# Fitting a nanobody to an anti-sigma factor antagonist

How can one binder suit a surface that mixes charged loops with greasy helices? Charged groups need partners to replace the water they lose, while nonpolar groups need a close fit. This site on an anti-sigma factor antagonist from Actinoplanes poses both problems.

Target sequence: MSEQYLSVSVEQVAPAVTVLTPIGEIDRDSSPALAEAAEPPLDADGCRLIVDLSGVTFCDSAGINLLFRLHRRVAARGGAVSVAGARGIVLQALTVINMSRMLSMHPTLDEAVREATA

Starting nanobody: QVQLVESGGGSVQPGGSLRLSCVVSGYTFSIDAVGWFRQVPGKGLEWVSGIDLRYGITYYADSVKGRFTISQDNAKNTVYLQMNSLKPEDTAMYYCAADEDPGLRPEKYEYWGKGTQVTVSS

Every structure and outcome here is computed, not measured. Numbering runs sequentially along each chain and follows no antibody scheme. Residues belong to the binder unless marked as the target's, and CDR2 and CDR3 are two of its binding loops.

Each variant is built on the running best and compared with it. At first that is the starting design, which has no reliable placement on the target.

## Variant 1

Would changing Ile57 to Asn in CDR2 be a step backward?

Result: Yes, predicted binding worsens. A polar amide replaces a branched hydrocarbon, but neither design is placed reliably, so contacts cannot explain the loss.

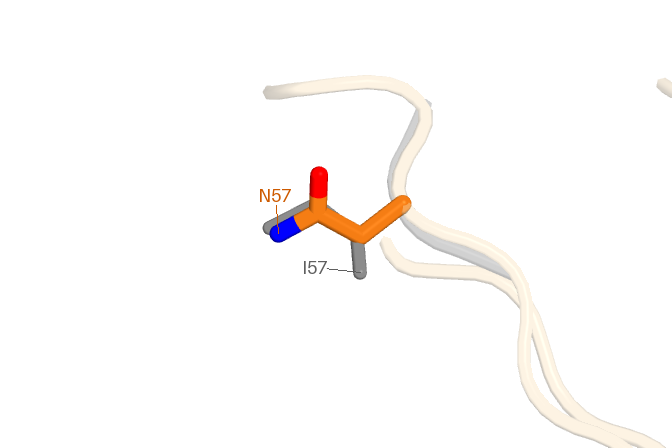
Ile57 to Asn, with the old binder overlaid on the new pose, the old side chain gray and the new orange; target residues, elsewhere blue, are too distant to draw. Throughout, dashed lines are the polar contacts of just the one model drawn; the text follows the consensus of the predictions, so the two can differ.

## Variant 2

What is the expected affinity change for Tyr55 to Trp with Gly56 to Lys, both in CDR2?

Result: None to speak of. A larger ring and an added positive charge leave the binder's placement uncertain. The starting design stays.

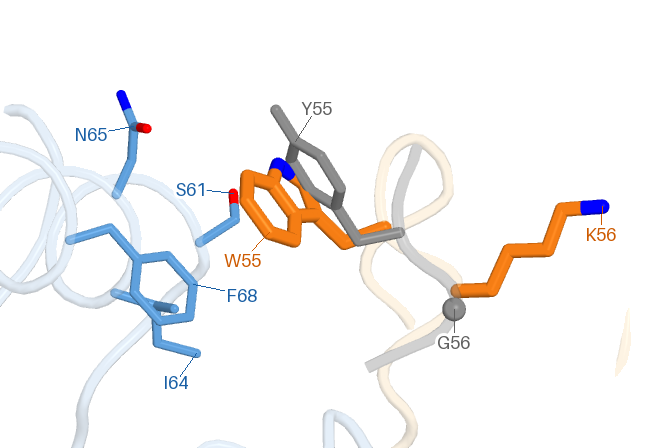
Tyr55 to Trp and Gly56 to Lys, with target Ser61, Ile64, Asn65 and Phe68.

## Variant 3

Does changing Tyr55 to Thr and Tyr59 to Asn in CDR2 strengthen, weaken or preserve binding?

Result: Weakens it, by this prediction. Both aromatic rings give way to small polar groups. With no trustworthy pose before or after, the cause stays open.

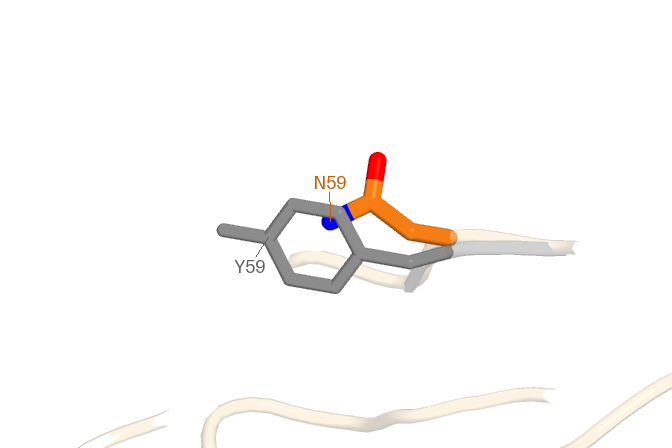
Tyr59 to Asn, with the old binder overlaid on the new pose and no target residue near enough to draw.

## Variant 4

Would Tyr55 to Met in CDR2 set the binder back?

Result: No, it is a predicted step forward, and this becomes the running best. The binder now has a credible pose, with Met55 resting against target Ser61 and Ile64. A flexible, nonpolar chain may fit this helical surface better than a rigid ring.

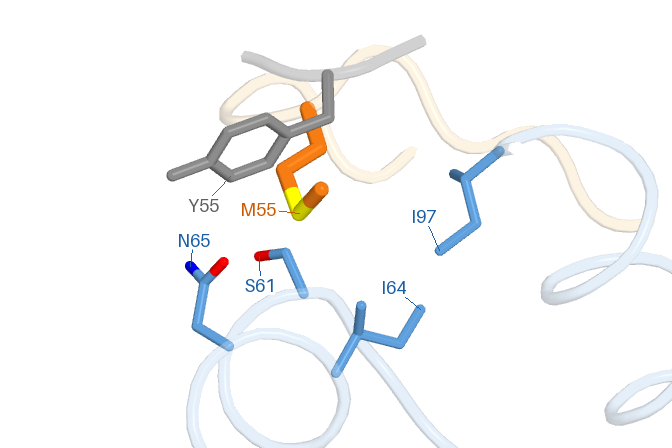
Tyr55 to Met, with target Ser61, Ile64, Asn65 and Ile97.

## Variant 5

How is affinity expected to move with Met55 to Arg in CDR2 and Pro102 to Val in CDR3?

Result: A large predicted decrease. In the running best, Met55 meets target Ser61 and Ile64, and Pro102 lies against target Phe58 and Asp60. The variant cannot be placed reliably. A charge beside target Ile64 could be costly, but neither change is tested alone.

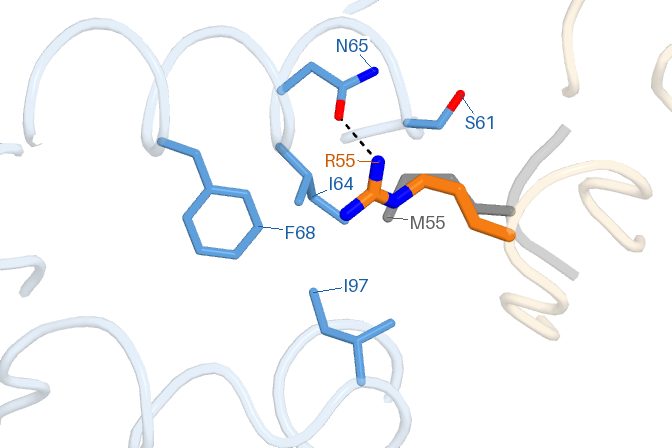
Met55 to Arg, with target Ser61, Ile64, Asn65, Phe68 and Ile97.

## Variant 6

What is your best estimate for Pro102 to Val with Gly103 to Asn in CDR3: stronger, weaker or unchanged binding?

Result: Much stronger, by this prediction, and both changes carry forward. Val102 keeps proline's contact with target Phe58, though not with target Asp60. Where Gly103 only grazes that ring, Asn103 hydrogen-bonds to target Asp27.

Elsewhere, Lys108 gains packing and a hydrogen bond with target Tyr5. Like charges separate, Asp52 from target Asp60 and Arg54 from target Arg28, although Asp52 loses a hydrogen bond to the backbone of target Ser61. The benefit may therefore be spread across the interface. Since Val102 is acceptable here, Arg55 becomes the likelier culprit in variant 5.

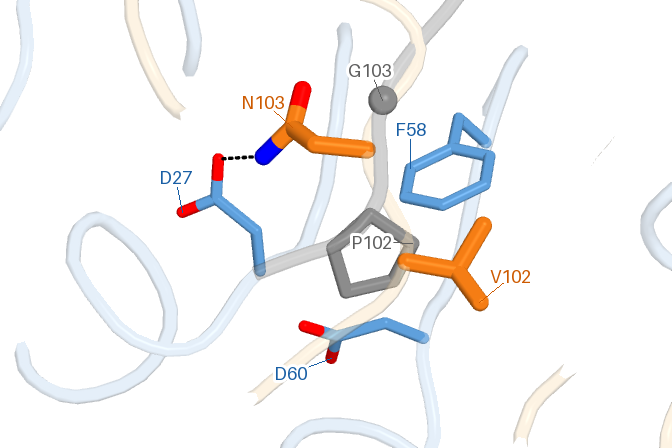
Pro102 to Val and Gly103 to Asn, with target Asp27, Phe58 and Asp60.

## Variant 7

Would Met55 to Asn in CDR2 be a step backward?

Result: Yes, modelled binding worsens sharply. Met55 sits against target Ser61, and with asparagine the whole pose becomes uncertain. This lone change suggests that a short amide cannot stand in for methionine's nonpolar reach.

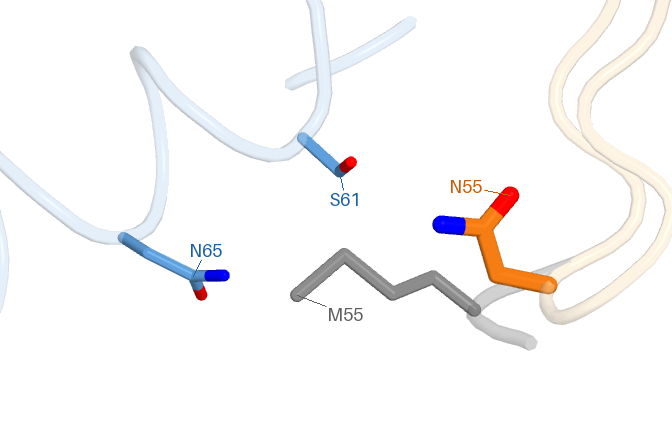
Met55 to Asn, with target Ser61 and Asn65.

## Variant 8

What is the expected affinity change for Asp99 to Gly with Asp101 to Ser in CDR3?

Result: A predicted increase, giving a new running best. Asp99 only brushes target Arg28, and Gly99 makes no lasting contact. Asp101 forms a salt bridge with target Arg28 but sits near the like charge of target Asp60. Ser101 instead nestles against that aspartate and hydrogen-bonds to it. Relieving repulsion plausibly outweighs losing the bridge, though Gly99 may also contribute.

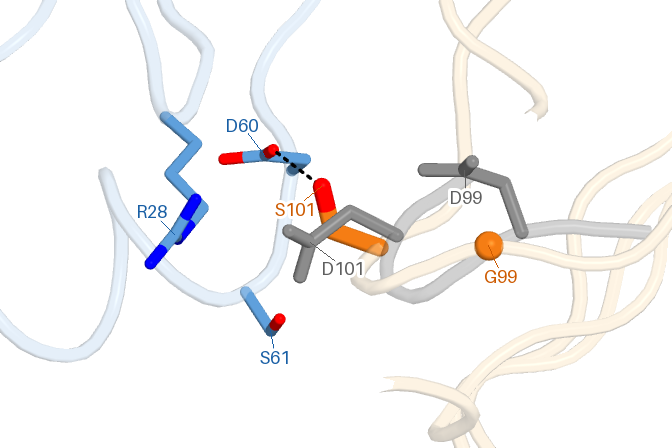
Asp99 to Gly and Asp101 to Ser, with target Arg28, Asp60 and Ser61.

## Variant 9

Does changing Gly56 to Thr and Thr58 to Ala in CDR2 strengthen, weaken or preserve binding?

Result: Roughly preserves it, by this prediction, so neither change is kept. Position 56 skims target Val96 either way, and Ala58 gives up only a faint touch on target Gln92. Both positions appear peripheral.

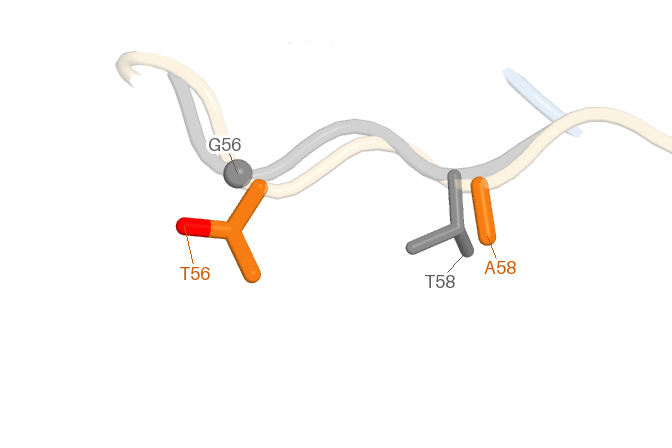
Gly56 to Thr and Thr58 to Ala, with no target residue near enough to draw.

## Variant 10

Would Thr58 to Val in CDR2 with Arg105 to Met in CDR3 be a setback?

Result: Yes, predicted binding is far worse. Met105 still lies against target Tyr5 but cannot make arginine's salt bridge with target Glu25. Val58 loses only the glancing contact with target Gln92 that seems dispensable in variant 9, so the missing charge is the likelier cause.

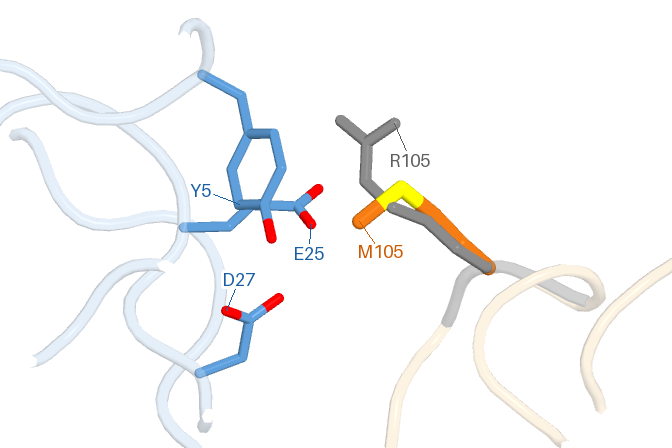
Arg105 to Met, with target Tyr5, Glu25 and Asp27.

## Variant 11

What should happen to affinity with Glu100 to Arg and Arg105 to Ile in CDR3?

Result: A steep predicted decrease. In the running best, Glu100 pairs with target Arg28 and Arg105 with target Glu25. The variant reverses one charge, removes the other and has no dependable pose. Either broken pairing could be responsible.

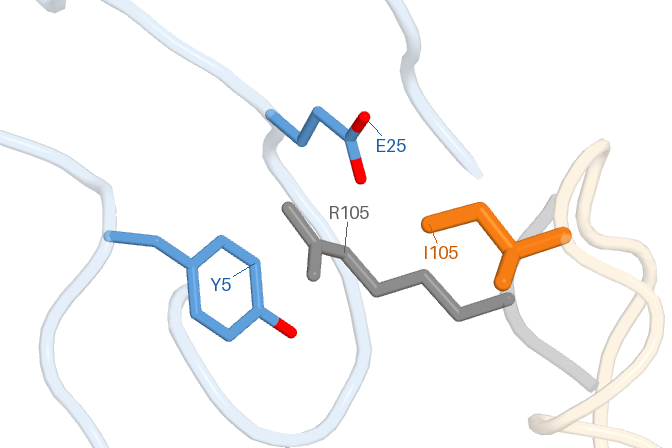
Arg105 to Ile, with target Tyr5 and Glu25.

## Variant 12

What is your estimate for Tyr59 to Asn in CDR2 with Ser101 to Gln in CDR3: stronger, weaker or unchanged binding?

Result: Far weaker, as modelled. Tyr59 fits against target Phe58, Ile89 and Ala93 and hydrogen-bonds to the backbone of target Cys59, while Ser101 bonds to target Asp60. The variant's placement is uncertain. Asparagine probably cannot fill the ring's space, though Gln101 may share the blame.

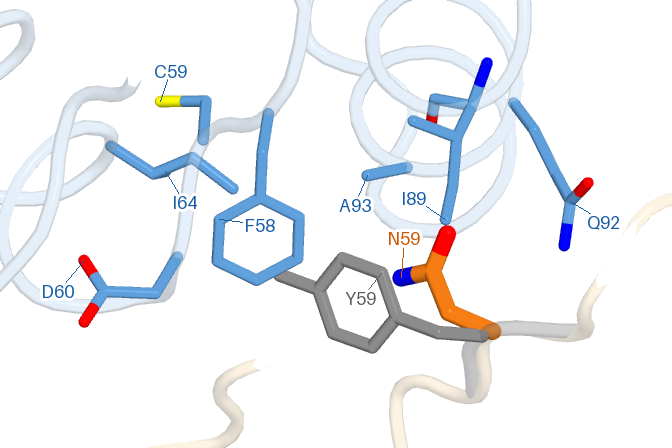
Tyr59 to Asn, overlaid on the earlier pose, with target Phe58, Cys59, Ile89 and Ala93.

## Variant 13

Would Tyr59 to Phe in CDR2 with Leu104 to Val in CDR3 be a step backward?

Result: Yes, computed binding worsens greatly. Phenylalanine lacks the hydroxyl that likely bonds to the backbone of target Cys59, and valine is shorter than the leucine that reaches target Phe58. Both changes look conservative, yet no reliable pose remains. Their effects cannot be separated.

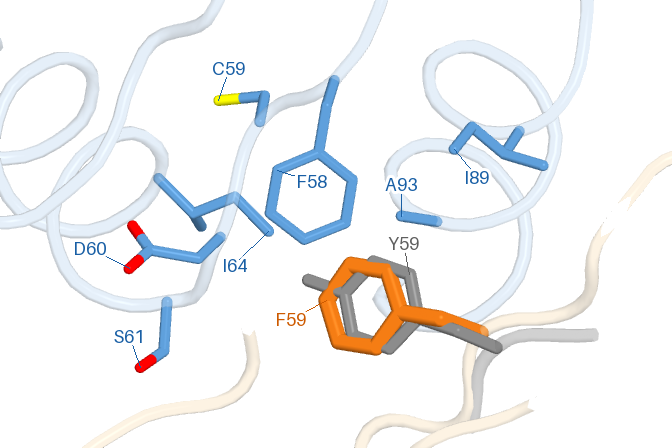
Tyr59 to Phe, with target Phe58, Cys59, Ile89 and Ala93.

## Variant 14

What is the expected affinity change for Asn103 to Val with Arg105 to Thr in CDR3?

Result: A large predicted decrease. Valine's side chain cannot replace the hydrogen bond to target Asp27, and threonine cannot form the salt bridge to target Glu25. The pose becomes doubtful, perhaps because this acidic loop is left without its partners.

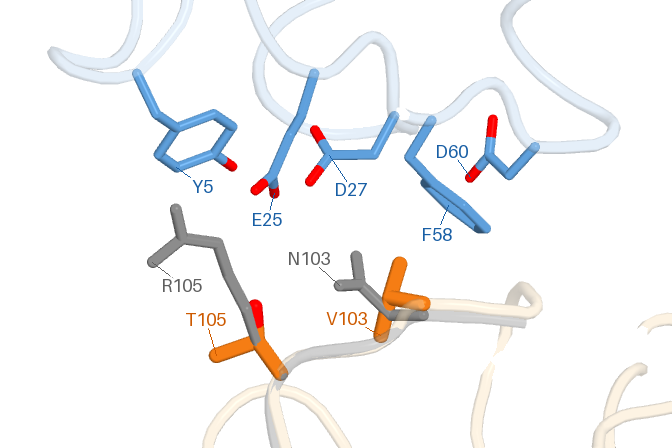
Asn103 to Val and Arg105 to Thr, overlaid on the earlier pose, with target Tyr5, Glu25 and Asp27.

## Variant 15

Does Tyr59 to Ile in CDR2 strengthen, weaken or preserve binding?

Result: Weakens it greatly, by this prediction. Ile59 still meets target Phe58 and Ala93 but loses target Ile89 and the hydrogen bond to target Cys59. The backbone of Tyr60 gains a hydrogen bond to target Gln92, and Leu104 now reaches target Ile89, without making up the loss. Being hydrophobic is apparently not enough at position 59.

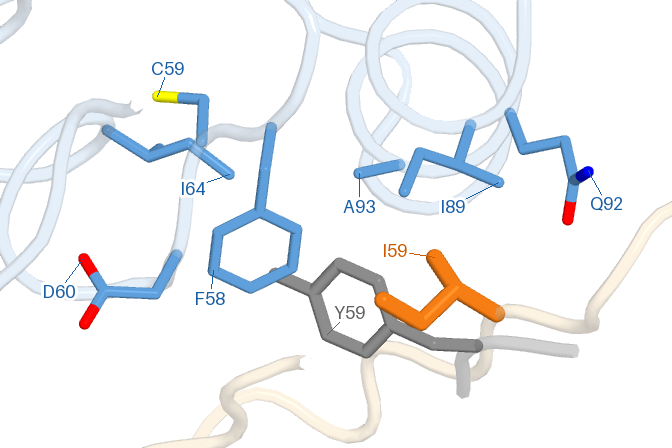
Tyr59 to Ile, with target Phe58, Cys59, Ile89, Gln92 and Ala93.

## Variant 16

Would Glu100 to Gln with Asn103 to Asp in CDR3 set the binder back?

Result: Yes, predicted binding falls sharply. Gln100 lacks the charge that pairs with target Arg28, and Asp103 puts an acid where asparagine bonds to target Asp27. Shapes and net charge are nearly unchanged, yet the pose becomes unreliable, suggesting that the location of each charge matters.

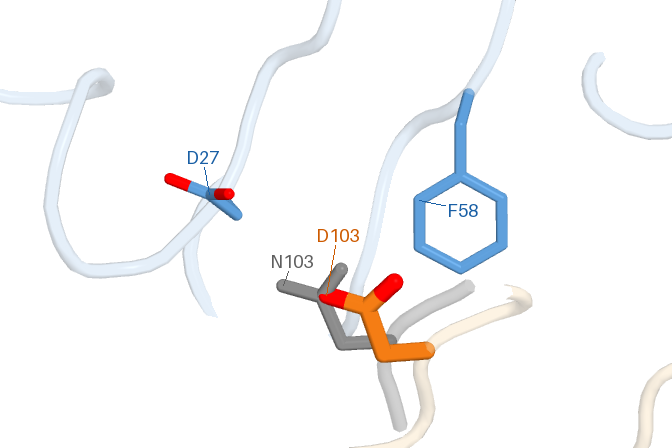
Asn103 to Asp, with target Asp27 and Phe58.

## Variant 17

How is affinity expected to move with Val102 to Pro and Lys108 to Met in CDR3?

Result: A large computed decrease. Val102 touches target Phe58, while Lys108 lies along target Tyr5, hydrogen-bonds to it and forms a salt bridge with target Asp29. The variant has no convincing placement. Methionine lacks lysine's charged tip, and proline may constrain the loop, so either could matter.

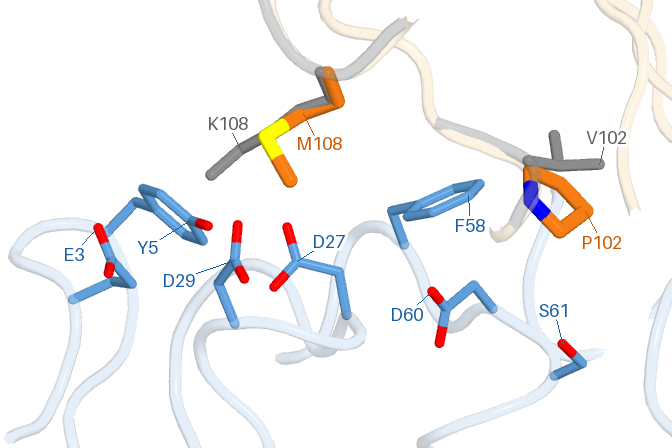
Val102 to Pro and Lys108 to Met, overlaid on the earlier pose, with target Tyr5, Asp29 and Phe58.

## Variant 18

What is your estimate for Ile57 to Phe in CDR2: stronger, weaker or unchanged binding?

Result: Much weaker, as modelled. Ile57 rests on target Ala93 and Ile97. Phe57 keeps the latter but trades the former for target Ser61 and Ile64. Meanwhile, Met55 loses its packing with target Ser61, as does Ser101 with target Asp60. The larger ring seems to disturb its neighbours' fit.

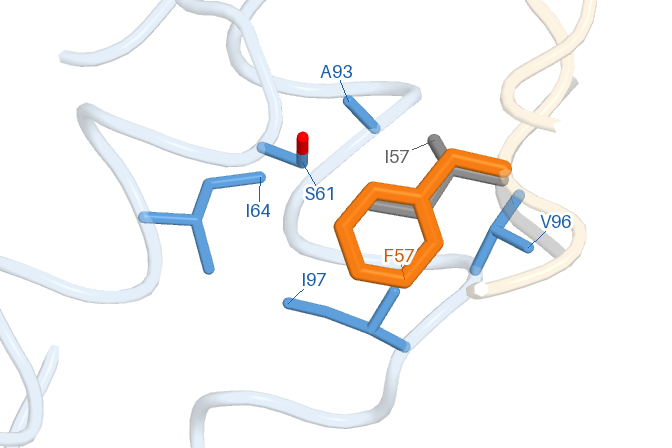
Ile57 to Phe, with target Ser61, Ile64, Ala93 and Ile97.

## Variant 19

Would Ser101 to Arg in CDR3 be a step backward?

Result: No, the prediction is more like standing still, and Ser101 stays. Arg101 gives up the hydrogen bond to target Asp60 for one to target Ser61, and stretches along target Arg28, Asp60 and Ala62. Repulsion from target Arg28 may cancel the benefit of that added packing.

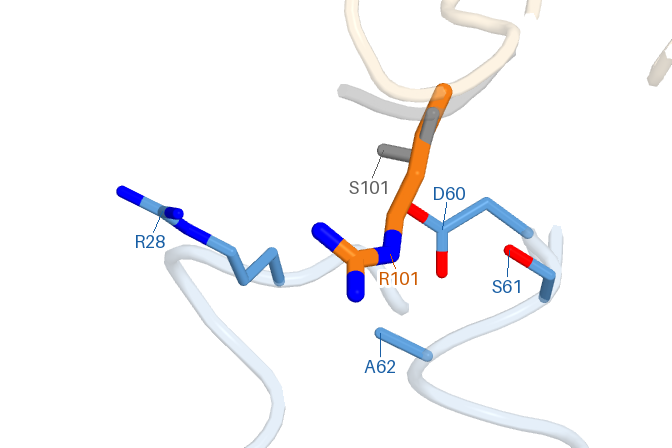
Ser101 to Arg, with target Arg28, Asp60, Ser61 and Ala62.

## What this target wants from a binder

The best design overall is variant 8: QVQLVESGGGSVQPGGSLRLSCVVSGYTFSIDAVGWFRQVPGKGLEWVSGIDLRMGITYYADSVKGRFTISQDNAKNTVYLQMNSLKPEDTAMYYCAAGESVNLRPEKYEYWGKGTQVTVSS

It carries Tyr55 to Met, Asp99 to Gly, Asp101 to Ser, Pro102 to Val and Gly103 to Asn. Its interface is modelled with confidence, and its predicted binding is far better than the starting design's.

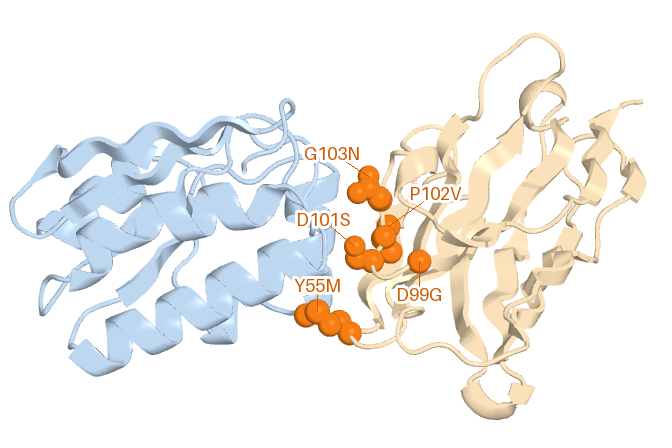
The whole final complex, with the target pale blue, the binder pale orange and side chains that differ from the start as orange spheres.

Against the target's helices, the predictions favor closely fitted, largely nonpolar side chains: flexible methionine at 55, compact isoleucine at 57, and tyrosine at 59, which combines ring packing with a hydrogen bond to the target's backbone. Framework Trp47 against target Ile89 and Asp52 bonded to target Ser61 add to this face, though neither is varied.

Along the target's loops, they favor matched polar partners: Glu100 for target Arg28, Asn103 for target Asp27, and Arg105 and Lys108 for target Glu25 and Asp29 respectively, with both long chains lying on target Tyr5. Val102 and Leu104 cover target Phe58. Position 101 lies between opposite target charges, where a small, neutral serine does about as well as arginine.

The predictions argue against a short polar residue at 55, a bulky ring at 57 and replacing Tyr59. Paired changes also caution against removing the charges at 100, 105 and 108, or placing an acid beside target Asp27 or Asp60.